# Substitutions in a minibinder against a Pseudomonas ATPase

The target was an ATPase from Pseudomonas.

Target sequence: MDKYQKSRKDKLFKSHPLDPYAMPLRPGGKARCPQCGAAYHDGEWHWHSPTGPGHVESTVCPACRRIEDRAAAGQVRVSGRFLDSHEDEIRQLMQHTEQQEKQTHVLERLIAIDRQQNELVAMTTGTHLANRIGHELEAAYDGHCSYQYSDSEVYLSVDWHRD

Starting binder: GKEDIERRFYLAEGLLKYLAEGGTPEQQRHRIEVLIRMFKRLLEEIVKAYAAGEISKEDAEAFLERYGELLEYFIEVARRVLEEIARQ

This is the structural model for those sequences.
């Protein structure tokens, strides 16, 4: 093992947050996402603009960065025979849940809802939205839902099945 | 610009850390797909920033050297991960 390889590993394994997309902004800083219009102030992202004078940076928010990269923090996998005749209803439930959730949790968005052969797969920018979709599916249509959080990065896998 | 390029390196390095540490096959496939997009975009932004005069030749060369080293490591890790997945 050479010094070059050790140095590279040390650099890569420096402390990174569990969510690499939650890169810190300056404390007390203000920013606006040019893609979705969300504003950073008071240490959080909001839909409403910062008040008062002061510099507002243009910076892409964590949700829009995940959308650009198609980098899921949550995934909802739908399977079973119920899907074959109810796909549109399930898609609408997912979209409605996102609309409700992002009103107060600004960084919770859908990235995509894709039909694969026997599954419908939704990707989300946050774990909370994926969790909410799972619960909304159970509440509306029963079935079986399981939830698995990652041991490493921020990630939730939701599997909902109904025949 | 230069700040955006540094941010993109930060994201790629972070996701590479998780890929190297391991995860479920589905997570690992997803990470590889994301990293491919990240590397493509990172190279495009370096070239674009240099062509637009936003970064110096020296900065561009340093970014490209860093890019090459990181990409080489990604390919090494990705090969091992894909082999592990293929055995399942």
């Amino acid at each position: 093992m050479d010094k070059y390889q050790k140095s590279r590993k040390d650099k890569l394994f420096k402390s990174h947050p569990l969510d690499p997309y939650a890169m810190p902004l300056r404390p007390g800083g203000k920013a606006r996402c040019p893609q979705c219009g969300a504003a950073y102030h008071d240490g959080e992202w909001h839909w409403h603009s910062p008040t008062g004078p002061g510099h507002v940076e243009s910076t892409v928010c964590p949700a829009c960065r995940r959308i650009e990269d198609r980098a899921a923090a949550g995934q909802v996998r739908v399977s079973g025979r119920f899907l074959d005749s109810h796909e549109d209803e399930i898609r609408q439930l997912m979209q409605h849940t996102e609309q409700q959730e992002k009103q107060t949790h600004v960084l919770e968005r859908l990235i995509a809802i894709d039909r694969q052969q026997n599954e419908l797969v939704a990707m989300t920018t946050g774990t909370h939205l994926a969790n909410r979709i799972g619960h909304e599916l159970e509440a509306a249509y029963d079935g079986h839902c399981s939830y698995q959080y990652s041991d490493s990065e921020v990630y939730l896998s939701v599997d909902w099945h109904r025949d | 610009g230069k700040e955006d390029i540094e941010r993109r390196f930060y994201l790629a390095e972070g996701l590479l850390k998780y890929l190297a540490e391991g995860g479920t096959p589905e997570q690992q496939r997803h990470r590889i797909e994301v990293l491919i997009r990240m590397f493509k975009r990172l190279l495009e932004e370096i070239v674009k920033a240099y062509a637009a005069g936003e970064i110096s030749k020296e900065d561009a060369e340093a970014f490209l050297e860093r890019y090459g080293e990181l990409l080489e490591y990604f390919i090494e890790v990705a090969r091992r991960v894909l082999e592990e997945i293929a055995r399942q």

All structures and outcomes here are model predictions, untested by experiment.

## K17M

In the starting binder, the initial baseline, K17 on helix 1 lay against target F13. With methionine there, the binder was predicted to bind about as strongly. M17 reached target K9 and H16 as well as F13, but the extra contact brought no clear benefit, and the baseline stayed.

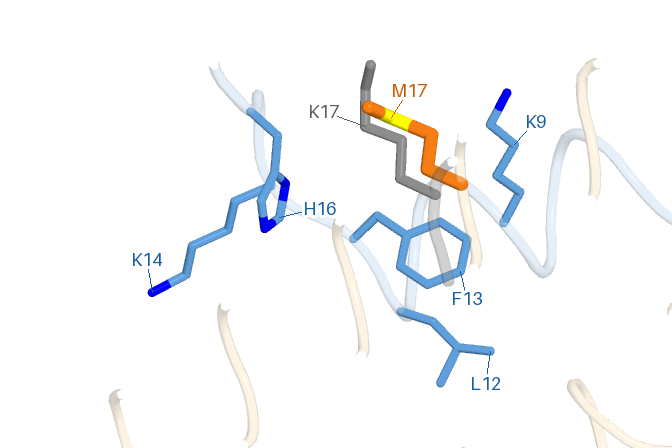
K17M beside target K9, F13 and H16, with the old side chain gray, the new one orange and target residues blue. These views use one predicted model apiece and draw its polar contacts as dashes; only those that persist from model to model count as bonds in the text.

## Y10M/K17M

This mutant paired K17M with a methionine at binder Y10, whose ring rested on target H16. Benchmarked against the baseline, it ranked about equally for predicted binding and was not kept. Neither methionine held a steady contact, suggesting that both original contacts were dispensable.

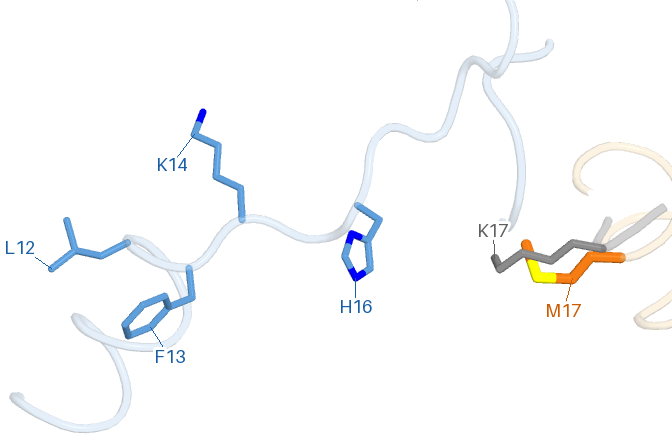
K17M near target L12, F13 and H16.

## Y10M/E13I

On helix 1, binder Y10 and E13 touched target H16 and L12, respectively. Judged against the baseline, Y10M/E13I greatly diminished predicted binding, and the binder could not be placed reliably. Since Y10M had been tolerated alongside K17M, suspicion fell on E13I, though it was never tried alone.

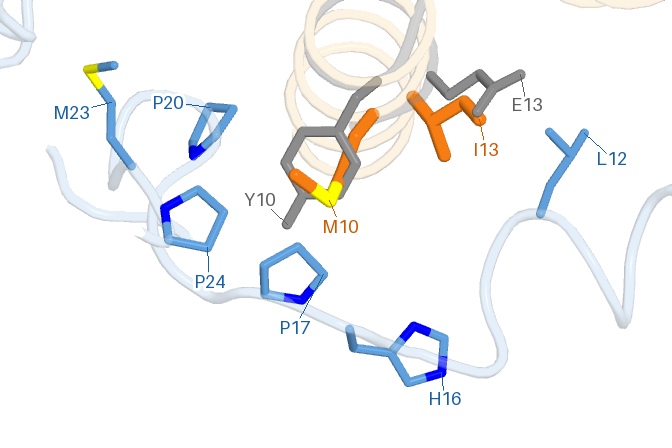
Y10M/E13I with target L12, H16 and P20.

## L11W/E69D

Binder L11 sat against target P20 and Y21, while E69 on helix 3 hydrogen-bonded to target Y4. With L11W/E69D, the binder was expected to bind far less strongly. No convincing complex emerged. The bulky tryptophan may have crowded the target loop, or the shorter aspartate may have fallen short of Y4.

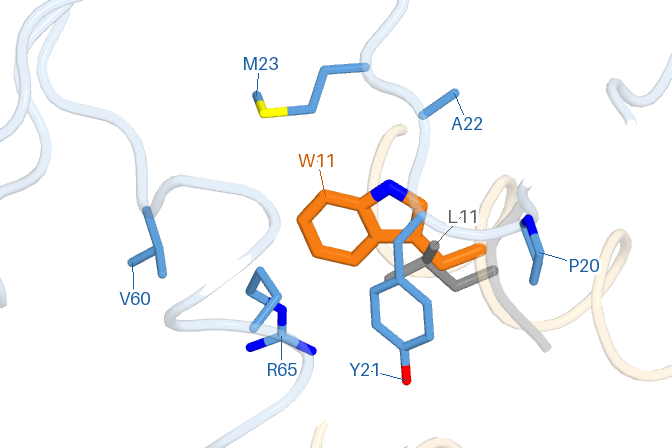
L11W beside target P20, Y21 and M23.

## Y18T/V34A

Binder Y18 hydrogen-bonded to the backbone of target P17 and L18 and touched L18, P20, S152 and E153. Binder V34, on helix 2, met target A71. With threonine and alanine in their places, the mutant ranked far below the baseline for predicted binding. Its position on the target was uncertain. Both side chains had shrunk, and either might have lost its reach.

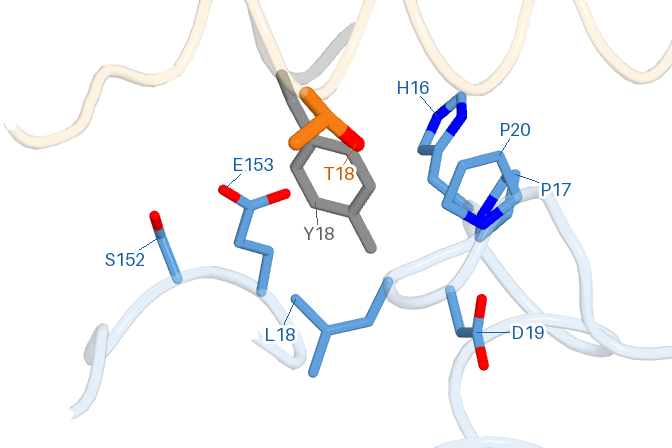
Y18T near target P17, L18 and P20.

## D4S/R37Q

Binder D4 only grazed target R65, while binder R37 lay against target R70 despite their shared positive charge. D4S/R37Q conferred much poorer modelled binding than the baseline. Neither new residue kept a steady contact. Arginine's packing may have been worth more than the repulsion cost, although losing the aspartate could also have mattered.

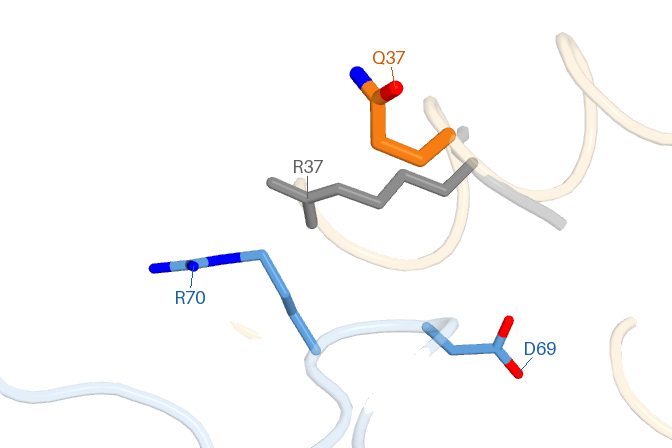
R37Q beside target D69 and R70.

## R8Y/Y18E

Binder R8 formed a salt bridge with target E68, and binder Y18 held the backbone of target P17 and L18. Edited to R8Y/Y18E, the binder was predicted to bind far more weakly. There was no dependable structure to inspect, but removing the salt bridge and placing an acid near target E153 were both plausible costs.

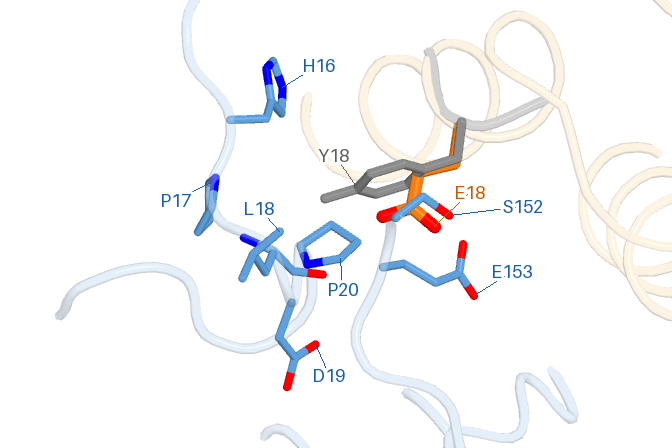
Y18E, with the mutant laid onto the earlier design's pose, near target L18, D19 and E153.

## V34N

Binder V34, which touched target A71, became asparagine. Against the baseline, this mutant ranked far lower for computed binding, and no clear binding mode remained. Asparagine is close to valine in size but polar, so this spot probably needed a hydrophobic side chain, a reading also consistent with Y18T/V34A.

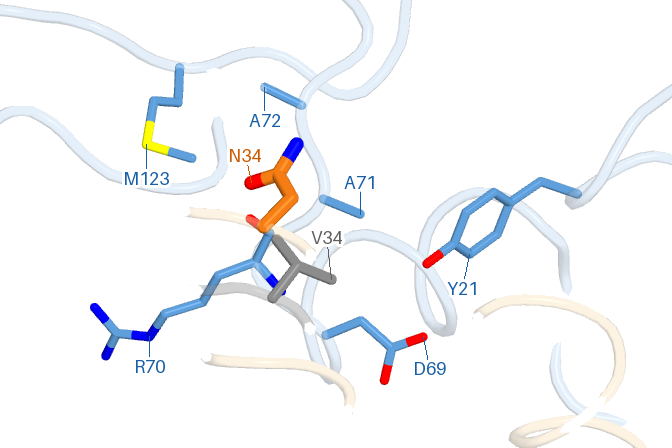
V34N among target Y21, A71 and M123.

## Y10E/K17W

The baseline was still the starting binder, with Y10 on target H16 and K17 on target F13. Y10E/K17W conferred essentially no change in predicted binding. E10 made no lasting contact, while W17 spread across target K9, F13 and H16. Covering this patch again seemed to earn little.

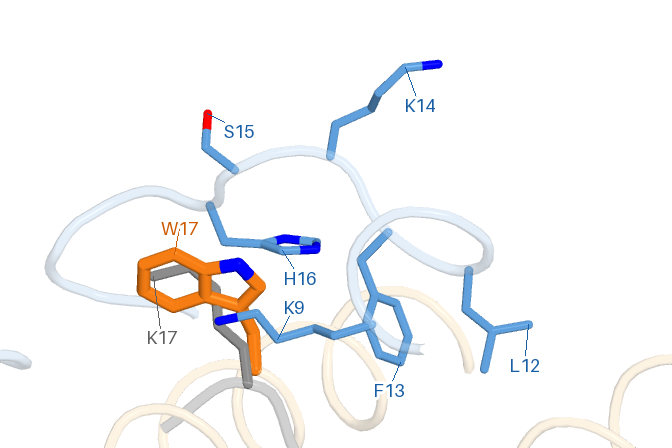
K17W beside target K9, F13 and H16.

## R7W/R31E

Binder R7 touched target M23, hydrogen-bonded to T59 and sat near the like-charged R65. Binder R31 made a hydrogen bond to target S152 and a salt bridge to E153. With R7W/R31E, the binder was expected to bind about as strongly, so the baseline stood.

W7 leaned on target M23 and R65, and E31 had no stable partner. Either the polar contacts mattered little, or gains offset their loss.

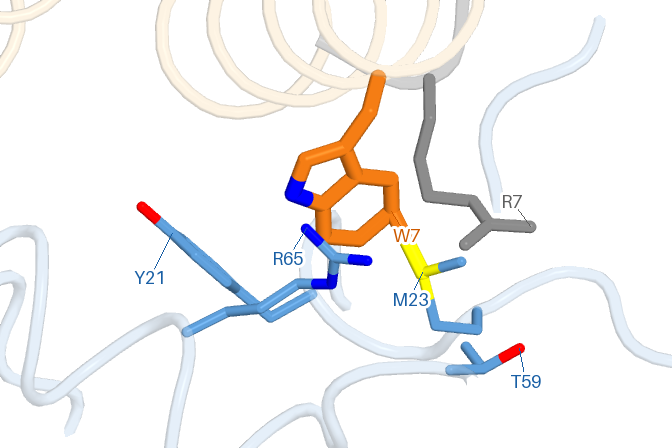
R7W with target M23, T59 and R65.

## R8H

Histidine replaced binder R8, which paired with target E68 but also lay near the positive R65. The mutant ranked roughly level with the baseline for predicted binding and was set aside. H8 made no consistent contact, hinting that the salt bridge was optional, although the binder also docked differently, which clouded the comparison.

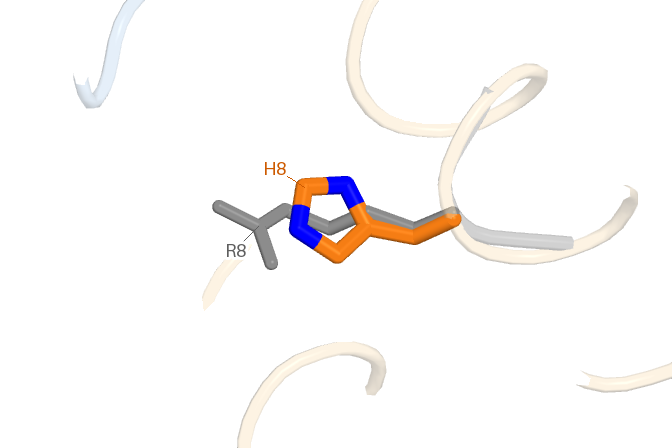
R8H, with the old binder laid onto the new pose and no target residue close enough to draw.

## Q27L

On helix 2, binder Q27 hydrogen-bonded to target S150 and rested against Y155. Judged against the baseline, Q27L improved predicted binding, and this mutant became the new baseline.

Leucine gave up the hydrogen bond but stayed on target Y155. Elsewhere, binder Y10 reached target P20, and binder R37 gained a hydrogen bond to the backbone of target D69. A hydrophobic side chain probably suited the aromatic ring better than an amide, which is costly to pull out of water.

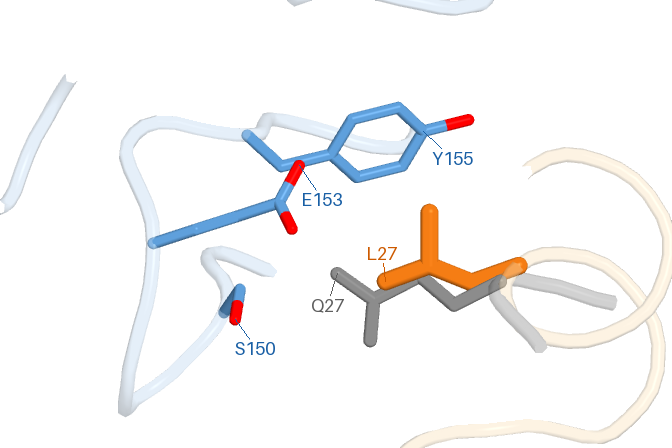
Q27L beside target S150 and Y155.

## L11S/Y18Q

Binder L11 lay on target P20 and Y21, while binder Y18 bridged the target's P17, L18 and P20 to S152 and E153. With L11S/Y18Q added to Q27L, the binder was predicted to bind more strongly, and both substitutions were carried forward.

S11 hydrogen-bonded to the backbone of target P20. Q18 kept the bond to the backbone of target L18 and the contact with P20, which binder L15 now touched too. Loops often expose backbone groups, and these neutral polar side chains may have had the right lengths to meet them. Neither substitution could be credited alone.

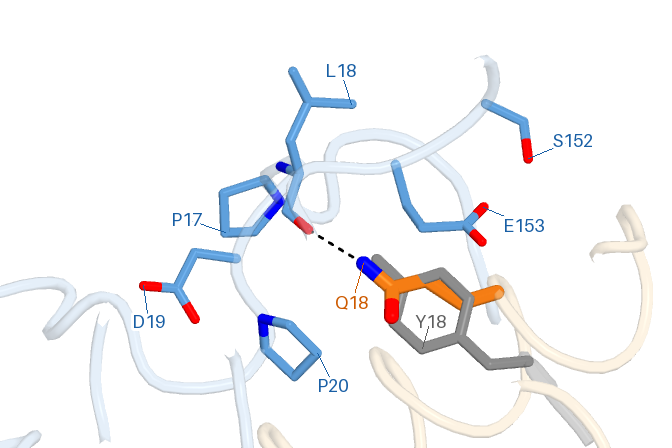
Y18Q near target L18 and P20.

## M38I/Y73R

In this baseline, binder M38 touched target Y21, and binder Y73 on helix 3 lay against target K9 and F13. The M38I/Y73R mutant ranked higher for predicted binding and took over as the baseline.

I38 settled against target D69, R73 held no steady contact, and binder E76 lost its salt bridge to target K9. Meanwhile, binder R7 gained a hydrogen bond to the backbone of target M23. The binder may have seated better on helices 1 and 2, but the contacts did not reveal which substitution helped.

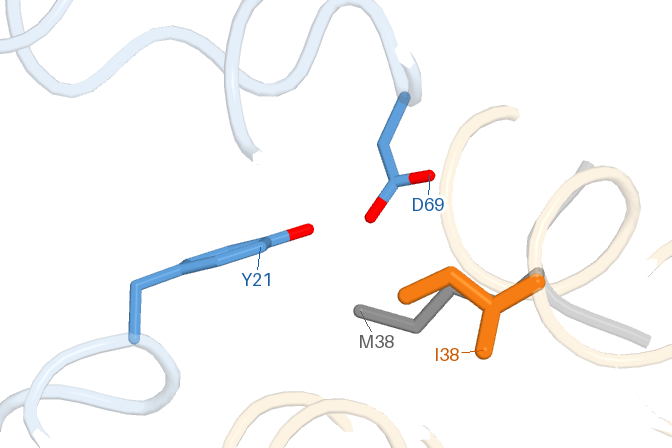
M38I with target Y21 and D69.

## R31D/R37Y

Binder R31 now only brushed target V154, whereas binder R37 bonded to the backbone of target D69 and lay along R70. R31D/R37Y sharply diminished modelled binding relative to the baseline and was dropped.

D31 found no regular partner, and Y37 touched target D69 without the hydrogen bond. An acid at binder position 31 had been tolerated before, while both mutants lacking R37 fared badly, making that arginine the likelier cause.

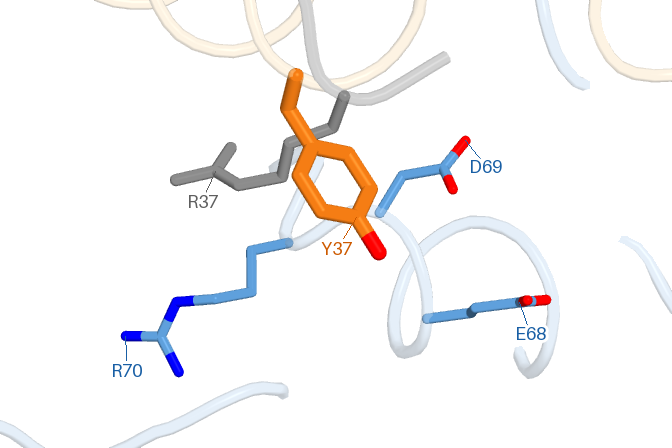
R37Y beside target E68, D69 and R70.

## R7H/E76R

Binder R7 bonded to the backbone of target M23 and touched M23 and T59, while binder E76 had no persistent contact. With R7H/E76R, the binder was expected to bind about as strongly, leaving the baseline unchanged.

H7 rested on target M23 and R65, and R76 remained unengaged. New links from binder E3 to target T59, and from binder R41 to target E68 and D69, may have offset the lost bond.

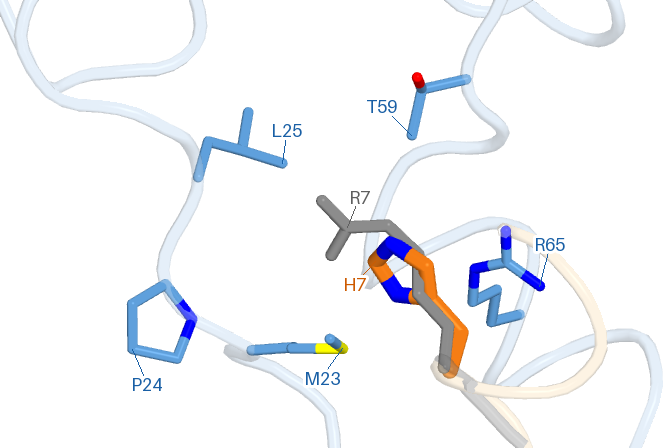
R7H near target M23, T59 and R65.

## R7H

Here histidine alone replaced binder R7, the partner of target M23 and T59. Benchmarked against the baseline, the mutant ranked about equally for computed binding and was not adopted. H7 again met target M23 and R65, and binder E3 again bonded to target T59, suggesting that E76R had contributed little.

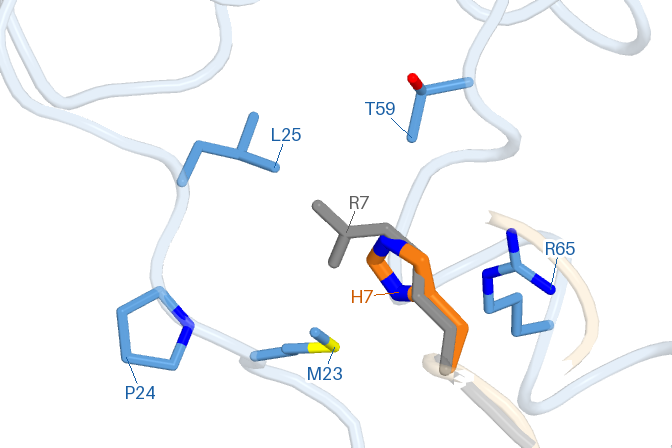
R7H with target M23, T59 and R65.

## The best design: L11S/Y18Q/Q27L/M38I/Y73R

The best design carried these five substitutions and ranked far above the start for predicted binding, with a confidently modelled interface.

Final sequence: GKEDIERRFYSAEGLLKQLAEGGTPELQRHRIEVLIRIFKRLLEEIVKAYAAGEISKEDAEAFLERYGELLERFIEVARRVLEEIARQ

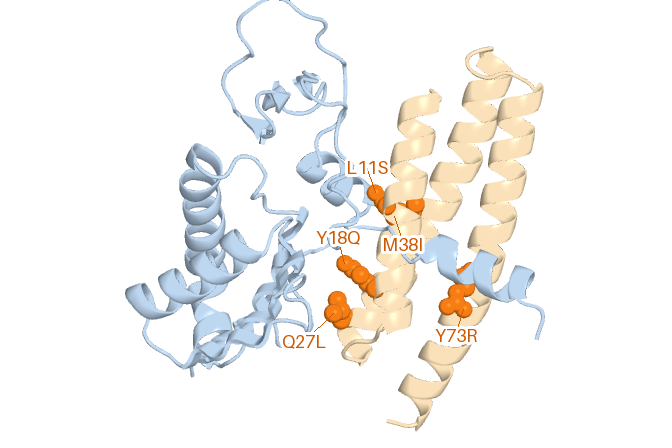
The final complex, with the target pale blue, the binder pale orange and the side chains that differ from the start as orange spheres.

## What this target wants from a binder

The predictions favored an interface carried by binder helices 1 and 2. On helix 2, the clearest evidence supported hydrophobic side chains: leucine at 27 against target Y155 and valine at 34 against target A71. Paired substitutions also pointed to arginine at 37 and isoleucine at 38, both beside target D69. Binder E26, H30 and R41 made contacts but were never varied.

On helix 1, the predictions favored serine at 11 together with glutamine at 18, neutral polar residues that bonded to the target's loop backbone at P20 and L18. Binder positions 7, 10 and 17 tolerated varied chemistry, and extra contact around target F13 offered no evident gain.

The clearest thing to avoid was polar asparagine at binder position 34. On the weaker evidence of double mutants, the predictions also argued against removing R37, adding bulk at 11, putting isoleucine at 13, or using threonine or glutamate at 18.